# Design review: a minibinder for a DUF6455 domain-containing protein

The binder covers a mixed surface on a DUF6455 domain-containing protein from Rhodobacterales: an N-terminal loop with exposed backbone and, beside it, a helical face where aromatic side chains lie between arginines.

Target sequence: MTNILKLGHPERHFWLTRSVARVMGLNLSECIHSGHLSAQDYSAMVTHCRTCAHADACERWLARQFDESETGPKDCVNADILCQLRQKTSRRRPS

Starting binder, 65 residues: PKLSDDQFEYVAAGIVIIQQELSKAEKAKGSKDAEIAAANAESAIEWANTPEFKKLAKIYEEMMQ

Computed backbone of the complex, before any changes:
């Protein structure tokens, strides 16, 4: 069964994905450099974010963040991968 | 000229996404999904045509020579 979903704008969701990662203390460029993330994986993450029905809520969540958050916004489709990357690349947590 | 790490990831991710959306739209031609796939591809093409993306993509192509 083939299902083609109507996706959100790719540039918007690129920035949302990057912004959520930054609030979670992740630099996705460094994740690529260290080998924890490929360019293909990054692109898949952005495309996955484009399936999310909560883009407006995500933007409001981002606007309210003052400090690093251990998690992304509620129901973020990339929550699992972002948390895994955070654990893999976090040399200061919980050491 | 060279790209910062952030600029490189932006262009590299964008190129992959644009290529994938064009491929999906081509494969969906003549199906019930054709219109949705074409709309997704159009959004990707719109991003590719922004001044920022075009500027960075040019630098990216020069780096690949």

The binder's first helix crosses target F14, W15, Y42 and S43, with acidic residues reaching target R18 and R22 at one end and R50 at the other. Its second helix follows the target from I4 to F14. All structures and binding outcomes here are computational estimates, and none has been measured. Each step applies one or more swaps to the template, the best design so far.

## Step 1: A13->V

Binder A13, in the first helix, rests against target F14. With valine there, computed binding goes up, and the swap joins the template. V13 keeps that contact and also reaches target Y42 and S43, so its branched side chain probably fills space that alanine leaves empty. Elsewhere, binder D5 gains a hydrogen bond to target H33, while binder E9 loses one to the backbone of target S29.

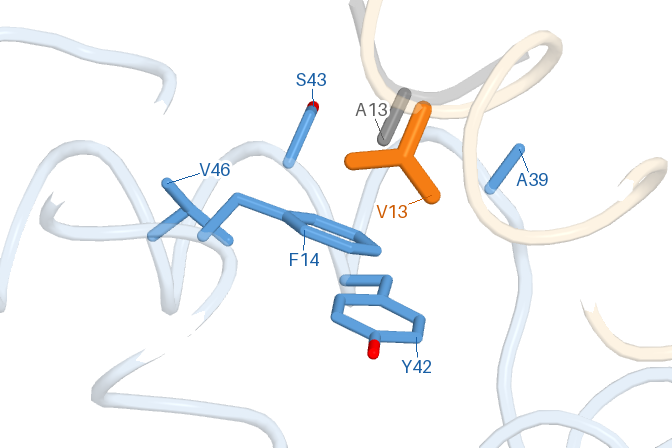
A13->V near target F14, Y42 and S43, with the old side chain in gray, the new one in orange and target residues in blue. These views use one predicted model apiece and draw its polar contacts as dashes; the text follows the consensus of the predictions, so the two can differ.

## Step 2: D5->N/Y10->R/E21->D/K24->M

Binder D5 hydrogen-bonds to target H33, and binder Y10 bonds to target E11 while lying against F14 and W15. Binder E21 pairs with target R50, and binder K24 grazes target T47. The modelled interaction is about as strong as before, so the template stays. N5 and D21 preserve the old contacts, R10 keeps the aromatic neighbours without the hydrogen bond, and M24 reaches target I4. Gains and losses may cancel.

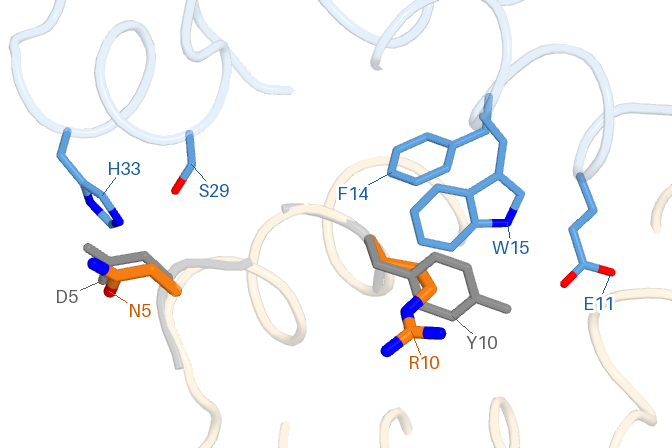
Y10->R and D5->N with target E11, F14, W15 and H33.

## Step 3: N40->S/A44->F

In the second helix, binder N40 hydrogen-bonds to the backbone of target L5 and L7, while binder A44 just brushes target P10. The modelled interface deteriorates sharply, and the pair is dropped. No reliable binding arrangement emerges. Serine may be too short to bridge the backbone groups, or phenylalanine may crowd the target.

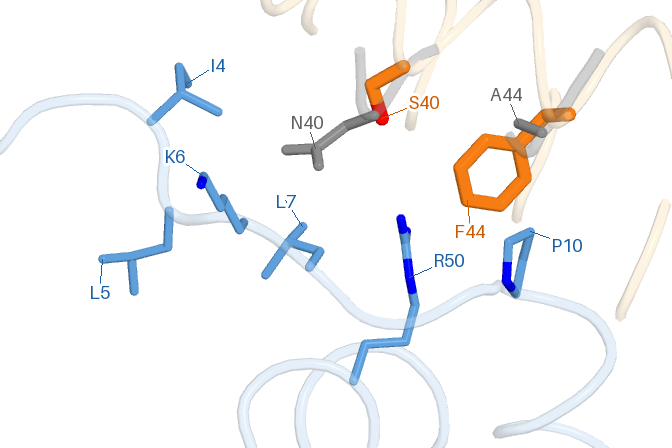
N40->S/A44->F beside target L5, L7 and P10.

## Step 4: I17->D/I36->F/A37->F/W47->Y

Binder I17 sits against target S43 and V46. Binder I36 and A37 flank target I4, and binder W47 covers target P10, E11 and F14. Computed binding goes far down, leaving the template as it is. The binder cannot be placed with confidence. Burying a charge at position 17 is a plausible cost, but the accompanying changes in shape could matter as much.

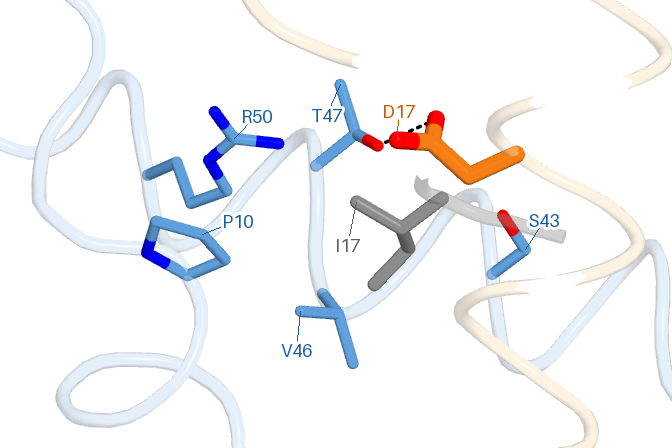
I17->D with target S43, V46 and R50.

## Step 5: E9->S/V13->L/E21->A/I36->F

Binder E9 and V13 both contact target F14 and Y42, and E9 hydrogen-bonds to that tyrosine. Binder E21 forms a salt bridge with target R50, and binder I36 meets target I4 and K6. The modelled interaction gets much weaker, and nothing is kept. With no dependable structure, the cause stays open: the swaps remove acidic groups and also enlarge side chains that may already fit closely.

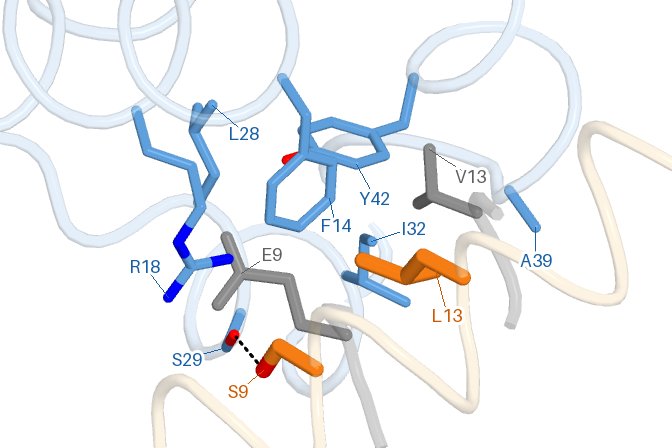
E9->S and V13->L among target F14, R18, S29 and Y42.

## Step 6: D6->E/F8->Y/I17->R/E21->N

Binder D6 pairs with target R18 and R22, and binder F8 skims target H33. Binder I17 contacts target S43 and V46, with binder E21 pairing with target R50. A steep fall in computed binding rules this set out, and the predicted placement is uncertain. An arginine near target R50, together with removal of the neighbouring acid, could turn attraction into repulsion.

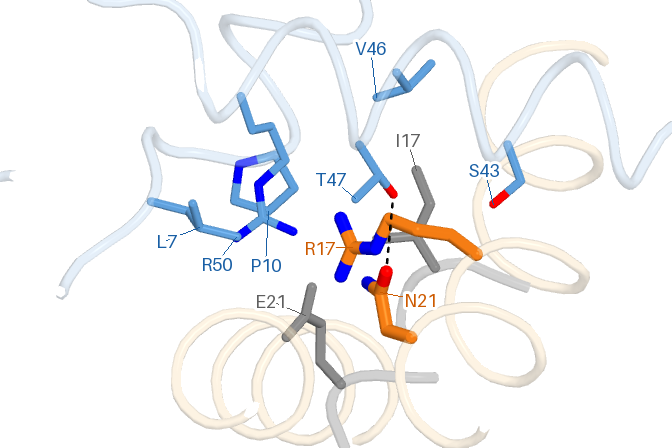
I17->R and E21->N near target S43, V46 and R50.

## Step 7: K32->Y

Binder K32 lies in the loop between the first two helices and has no lasting contact with the target. Computed binding holds level, and the template keeps lysine. Tyrosine finds no steady partner either, which probably explains why trading a charge for a ring matters so little.

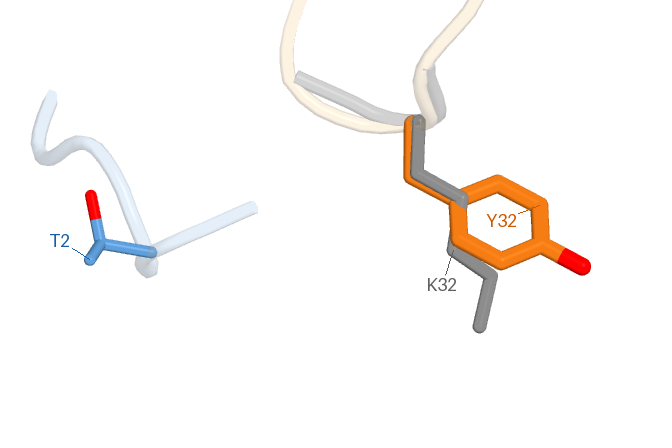
K32->Y with target T2.

## Step 8: D33->H/A37->H

Binder D33 touches target T2 and I4, and binder A37 also meets I4. The modelled interface neither improves nor deteriorates appreciably, so neither swap is carried forward. The histidine at 33 still contacts target I4, while the one at 37 only brushes it. This edge of the interface seems to tolerate varied side chains.

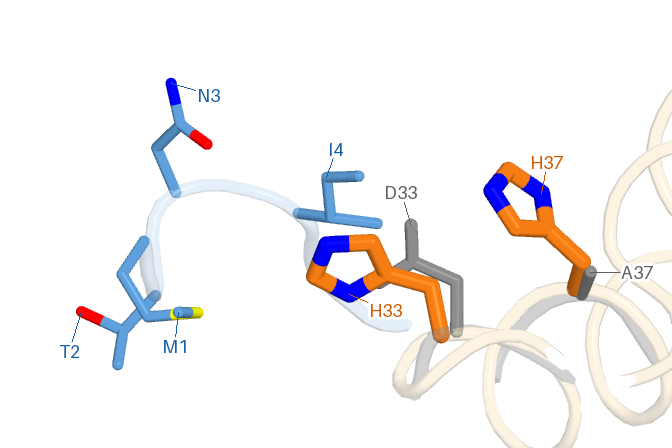
D33->H/A37->H beside target T2, N3 and I4.

## Step 9: A37->E/W47->F

Binder A37 leans on target I4, and binder W47 spans target P10, E11 and F14. Here the modelled interaction becomes far weaker, and the template is unchanged. E37 still meets target I4, while F47 keeps target P10 and E11 but misses F14. Binder D6 also loses its salt bridge to target R18. The smaller ring may cover this patch less well, though a charge next to target I4 could contribute.

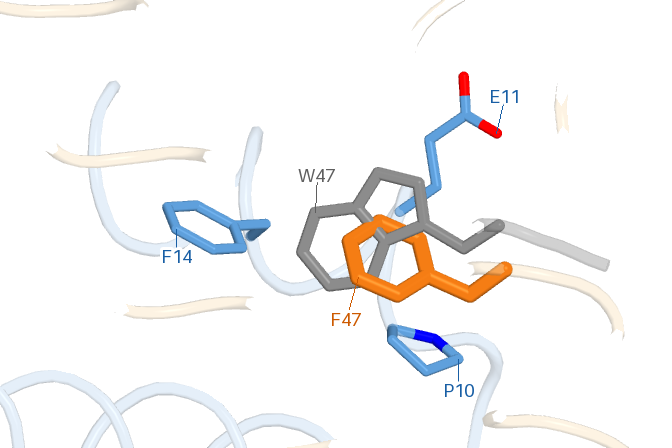
W47->F against target P10, E11 and F14.

## Step 10: Q20->L/W47->E

Binder Q20 makes only glancing contact with target S43, whereas binder W47 lies across target P10, E11 and F14. Computed binding drops heavily, and both swaps are discarded. L20 has no stable partner, and E47 loses the proline and phenylalanine contacts while bringing its negative charge close to target E11. Lost packing and repulsion are likely causes. Together with step 9, this suggests a need for tryptophan, although neither step changes it alone.

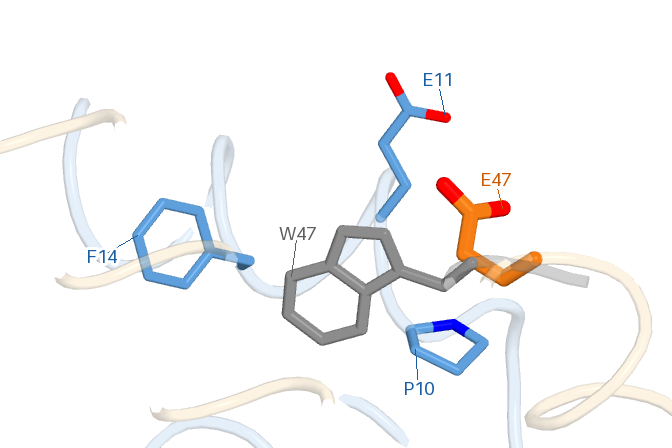
W47->E with target P10, E11 and F14.

## Step 11: N40->V

Binder N40 lies against target L7 and hydrogen-bonds to the backbone of L5 and L7. This single swap makes the modelled interface much worse, so asparagine stays. Valine preserves the nonpolar contact but loses the backbone bonds, and binder D5 and D6 lose hydrogen bonds farther away. Since valine is similar in size, the amide's ability to bond with the target loop is probably what matters.

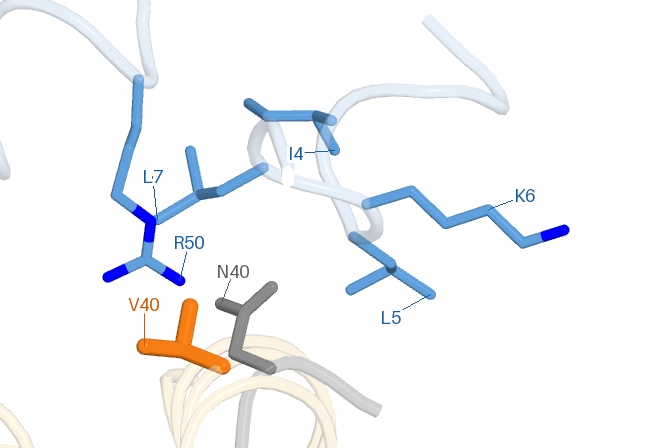
N40->V alongside target L5, K6 and L7.

## Step 12: Y10->G/I36->M/N40->L/E46->L

Binder Y10 engages target E11, F14 and W15. In the second helix, I36 contacts target I4 and K6, N40 holds the target loop's backbone, and E46 grazes target H9. The modelled interaction weakens greatly, and the set is rejected. No trustworthy complex is predicted. Losing the amide at 40 may be enough, given step 11, while glycine removes an aromatic surface and tends to destabilize helices.

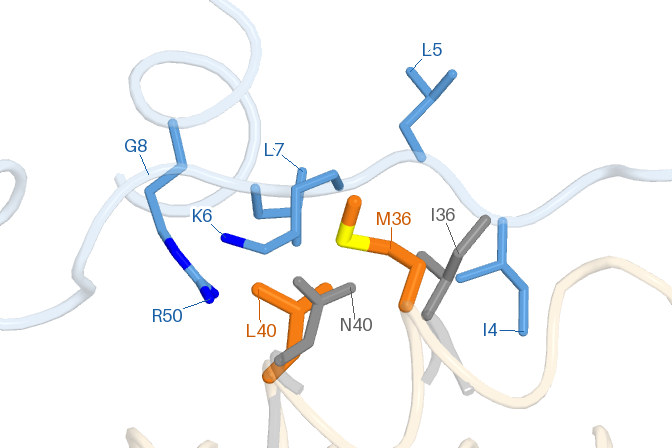
N40->L and I36->M, laid onto the template's pose, with target I4, L5, K6 and L7.

## Step 13: D6->E/E21->D

Binder D6 forms salt bridges with target R18 and R22 and a hydrogen bond with target S29. Binder E21 pairs with target R50. The modelled interface improves, and both swaps enter the template. E6 keeps target R18, gives up R22 and S29, and now lies against W15, while D21 retains its salt bridge. The extra methylene of E6 may supply useful packing, but neither swap is tested alone.

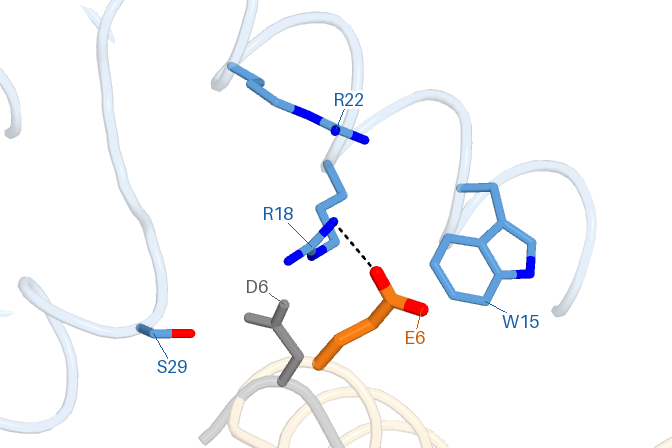
D6->E among target W15, R18, R22 and S29.

## Step 14: A34->S/A39->H

Binder A34 has no regular partner on the target, and binder A39 touches target K6. Computed binding is essentially unchanged, so the template keeps both alanines. S34 remains out of contact, and H39 meets the same lysine. Small contact shifts elsewhere run in both directions and apparently add up to little.

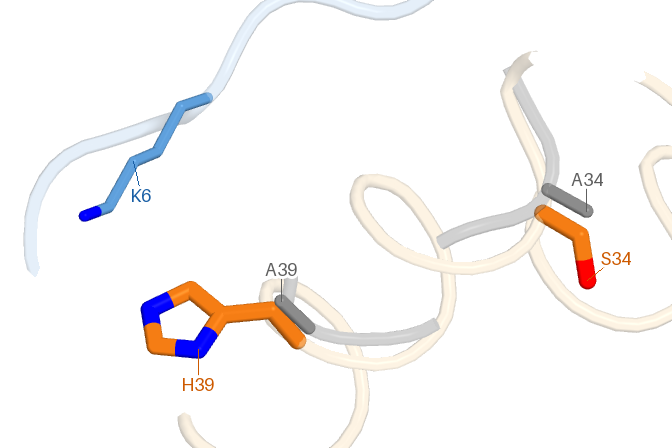
A34->S/A39->H with target K6.

## Step 15: I17->Y/K24->Q

Binder I17 nestles against target S43 and V46, while binder K24 lightly brushes target I4 and T47. The modelled interface deteriorates severely, and the pair is set aside. The prediction settles on no convincing arrangement. Because position 24 is peripheral and accepts methionine in step 2, crowding by tyrosine at 17 is the likelier cause.

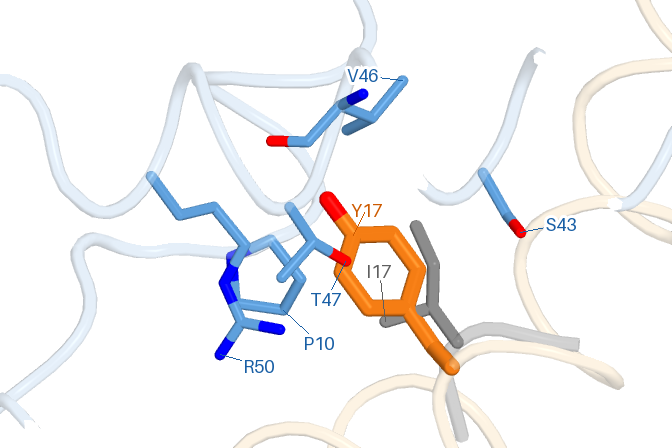
I17->Y near target S43, V46, T47 and R50.

## Step 16: I17->T/A39->H/S43->N/E52->K

Binder I17 contacts target S43 and V46, and binder A39 meets target K6. The binder's own S43 skims target H9 and P10, and its E52, in the third helix, sits near the like-charged target E11. The modelled interaction gets stronger, and this variant becomes the template.

T17 hydrogen-bonds to target S43, H39 stays against target K6, N43 settles against target H9, and K52 grazes target W15. The new bond, the closer fit and relief of charge repulsion could each help. H39 brings no evident gain in step 14, but the contributions here cannot be separated.

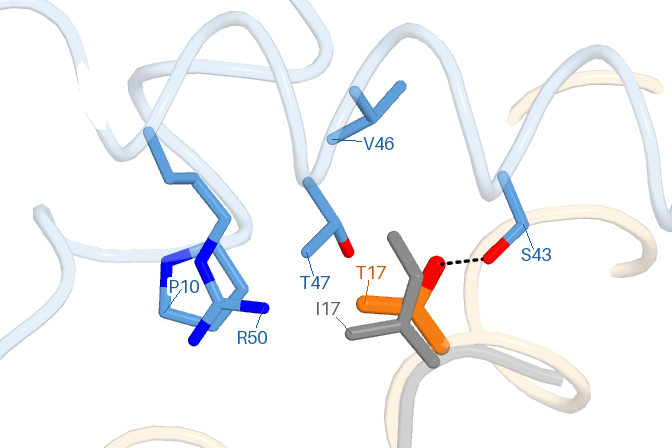
I17->T with target S43, V46 and T47.

## The resulting design: D6->E/A13->V/I17->T/E21->D/A39->H/S43->N/E52->K

The design from step 16 is the best overall. Its computed binding is far above that of the starting binder, and its interface is predicted with confidence.

Final sequence: PKLSDEQFEYVAVGIVTIQQDLSKAEKAKGSKDAEIAAHNAENAIEWANTPKFKKLAKIYEEMMQ

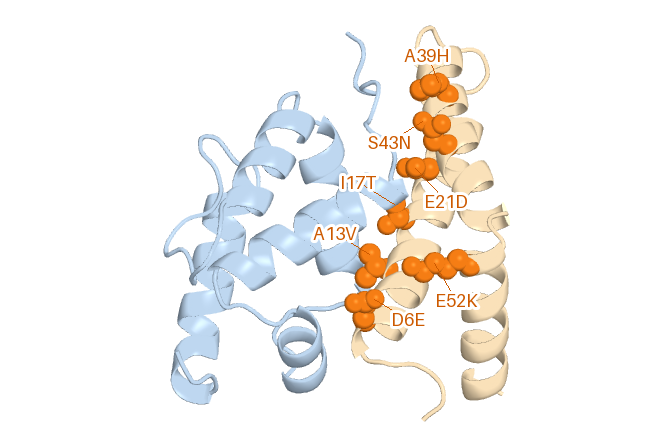
The whole final complex, with the target in pale blue, the binder in pale orange and side chains that differ from the start as orange spheres.

## What this target wants from a binder

Along the first helix, the predictions favor a close fit to the target's aromatic patch. Valine at binder position 13, against target F14, Y42 and S43, is the only gain traced to a single swap. Beside it, binder Y10 covers target F14 and W15, and binder E9 bonds to target Y42 and R18. The best design also has acids at both ends, with E6 facing target R18 and D21 facing target R50. Position 17 appears to suit a compact, beta-branched residue, either isoleucine or threonine. Variants with aspartate, arginine or tyrosine there all show much lower computed binding, though each carries other swaps.

Along the second helix, the clearest predicted preference is for asparagine at 40, bonding to the backbone of target L5 and L7. Tryptophan at 47, over target P10 and E11, also looks worth preserving. Binder positions 32, 33, 34 and 39 tolerate the replacements tried.

The predictions argue against a nonpolar residue at 40. Less directly, since the evidence comes from combined swaps, they also discourage shrinking the ring at 47, enlarging I36 to phenylalanine, removing the acid opposite target R50 and placing negative charge beside target E11.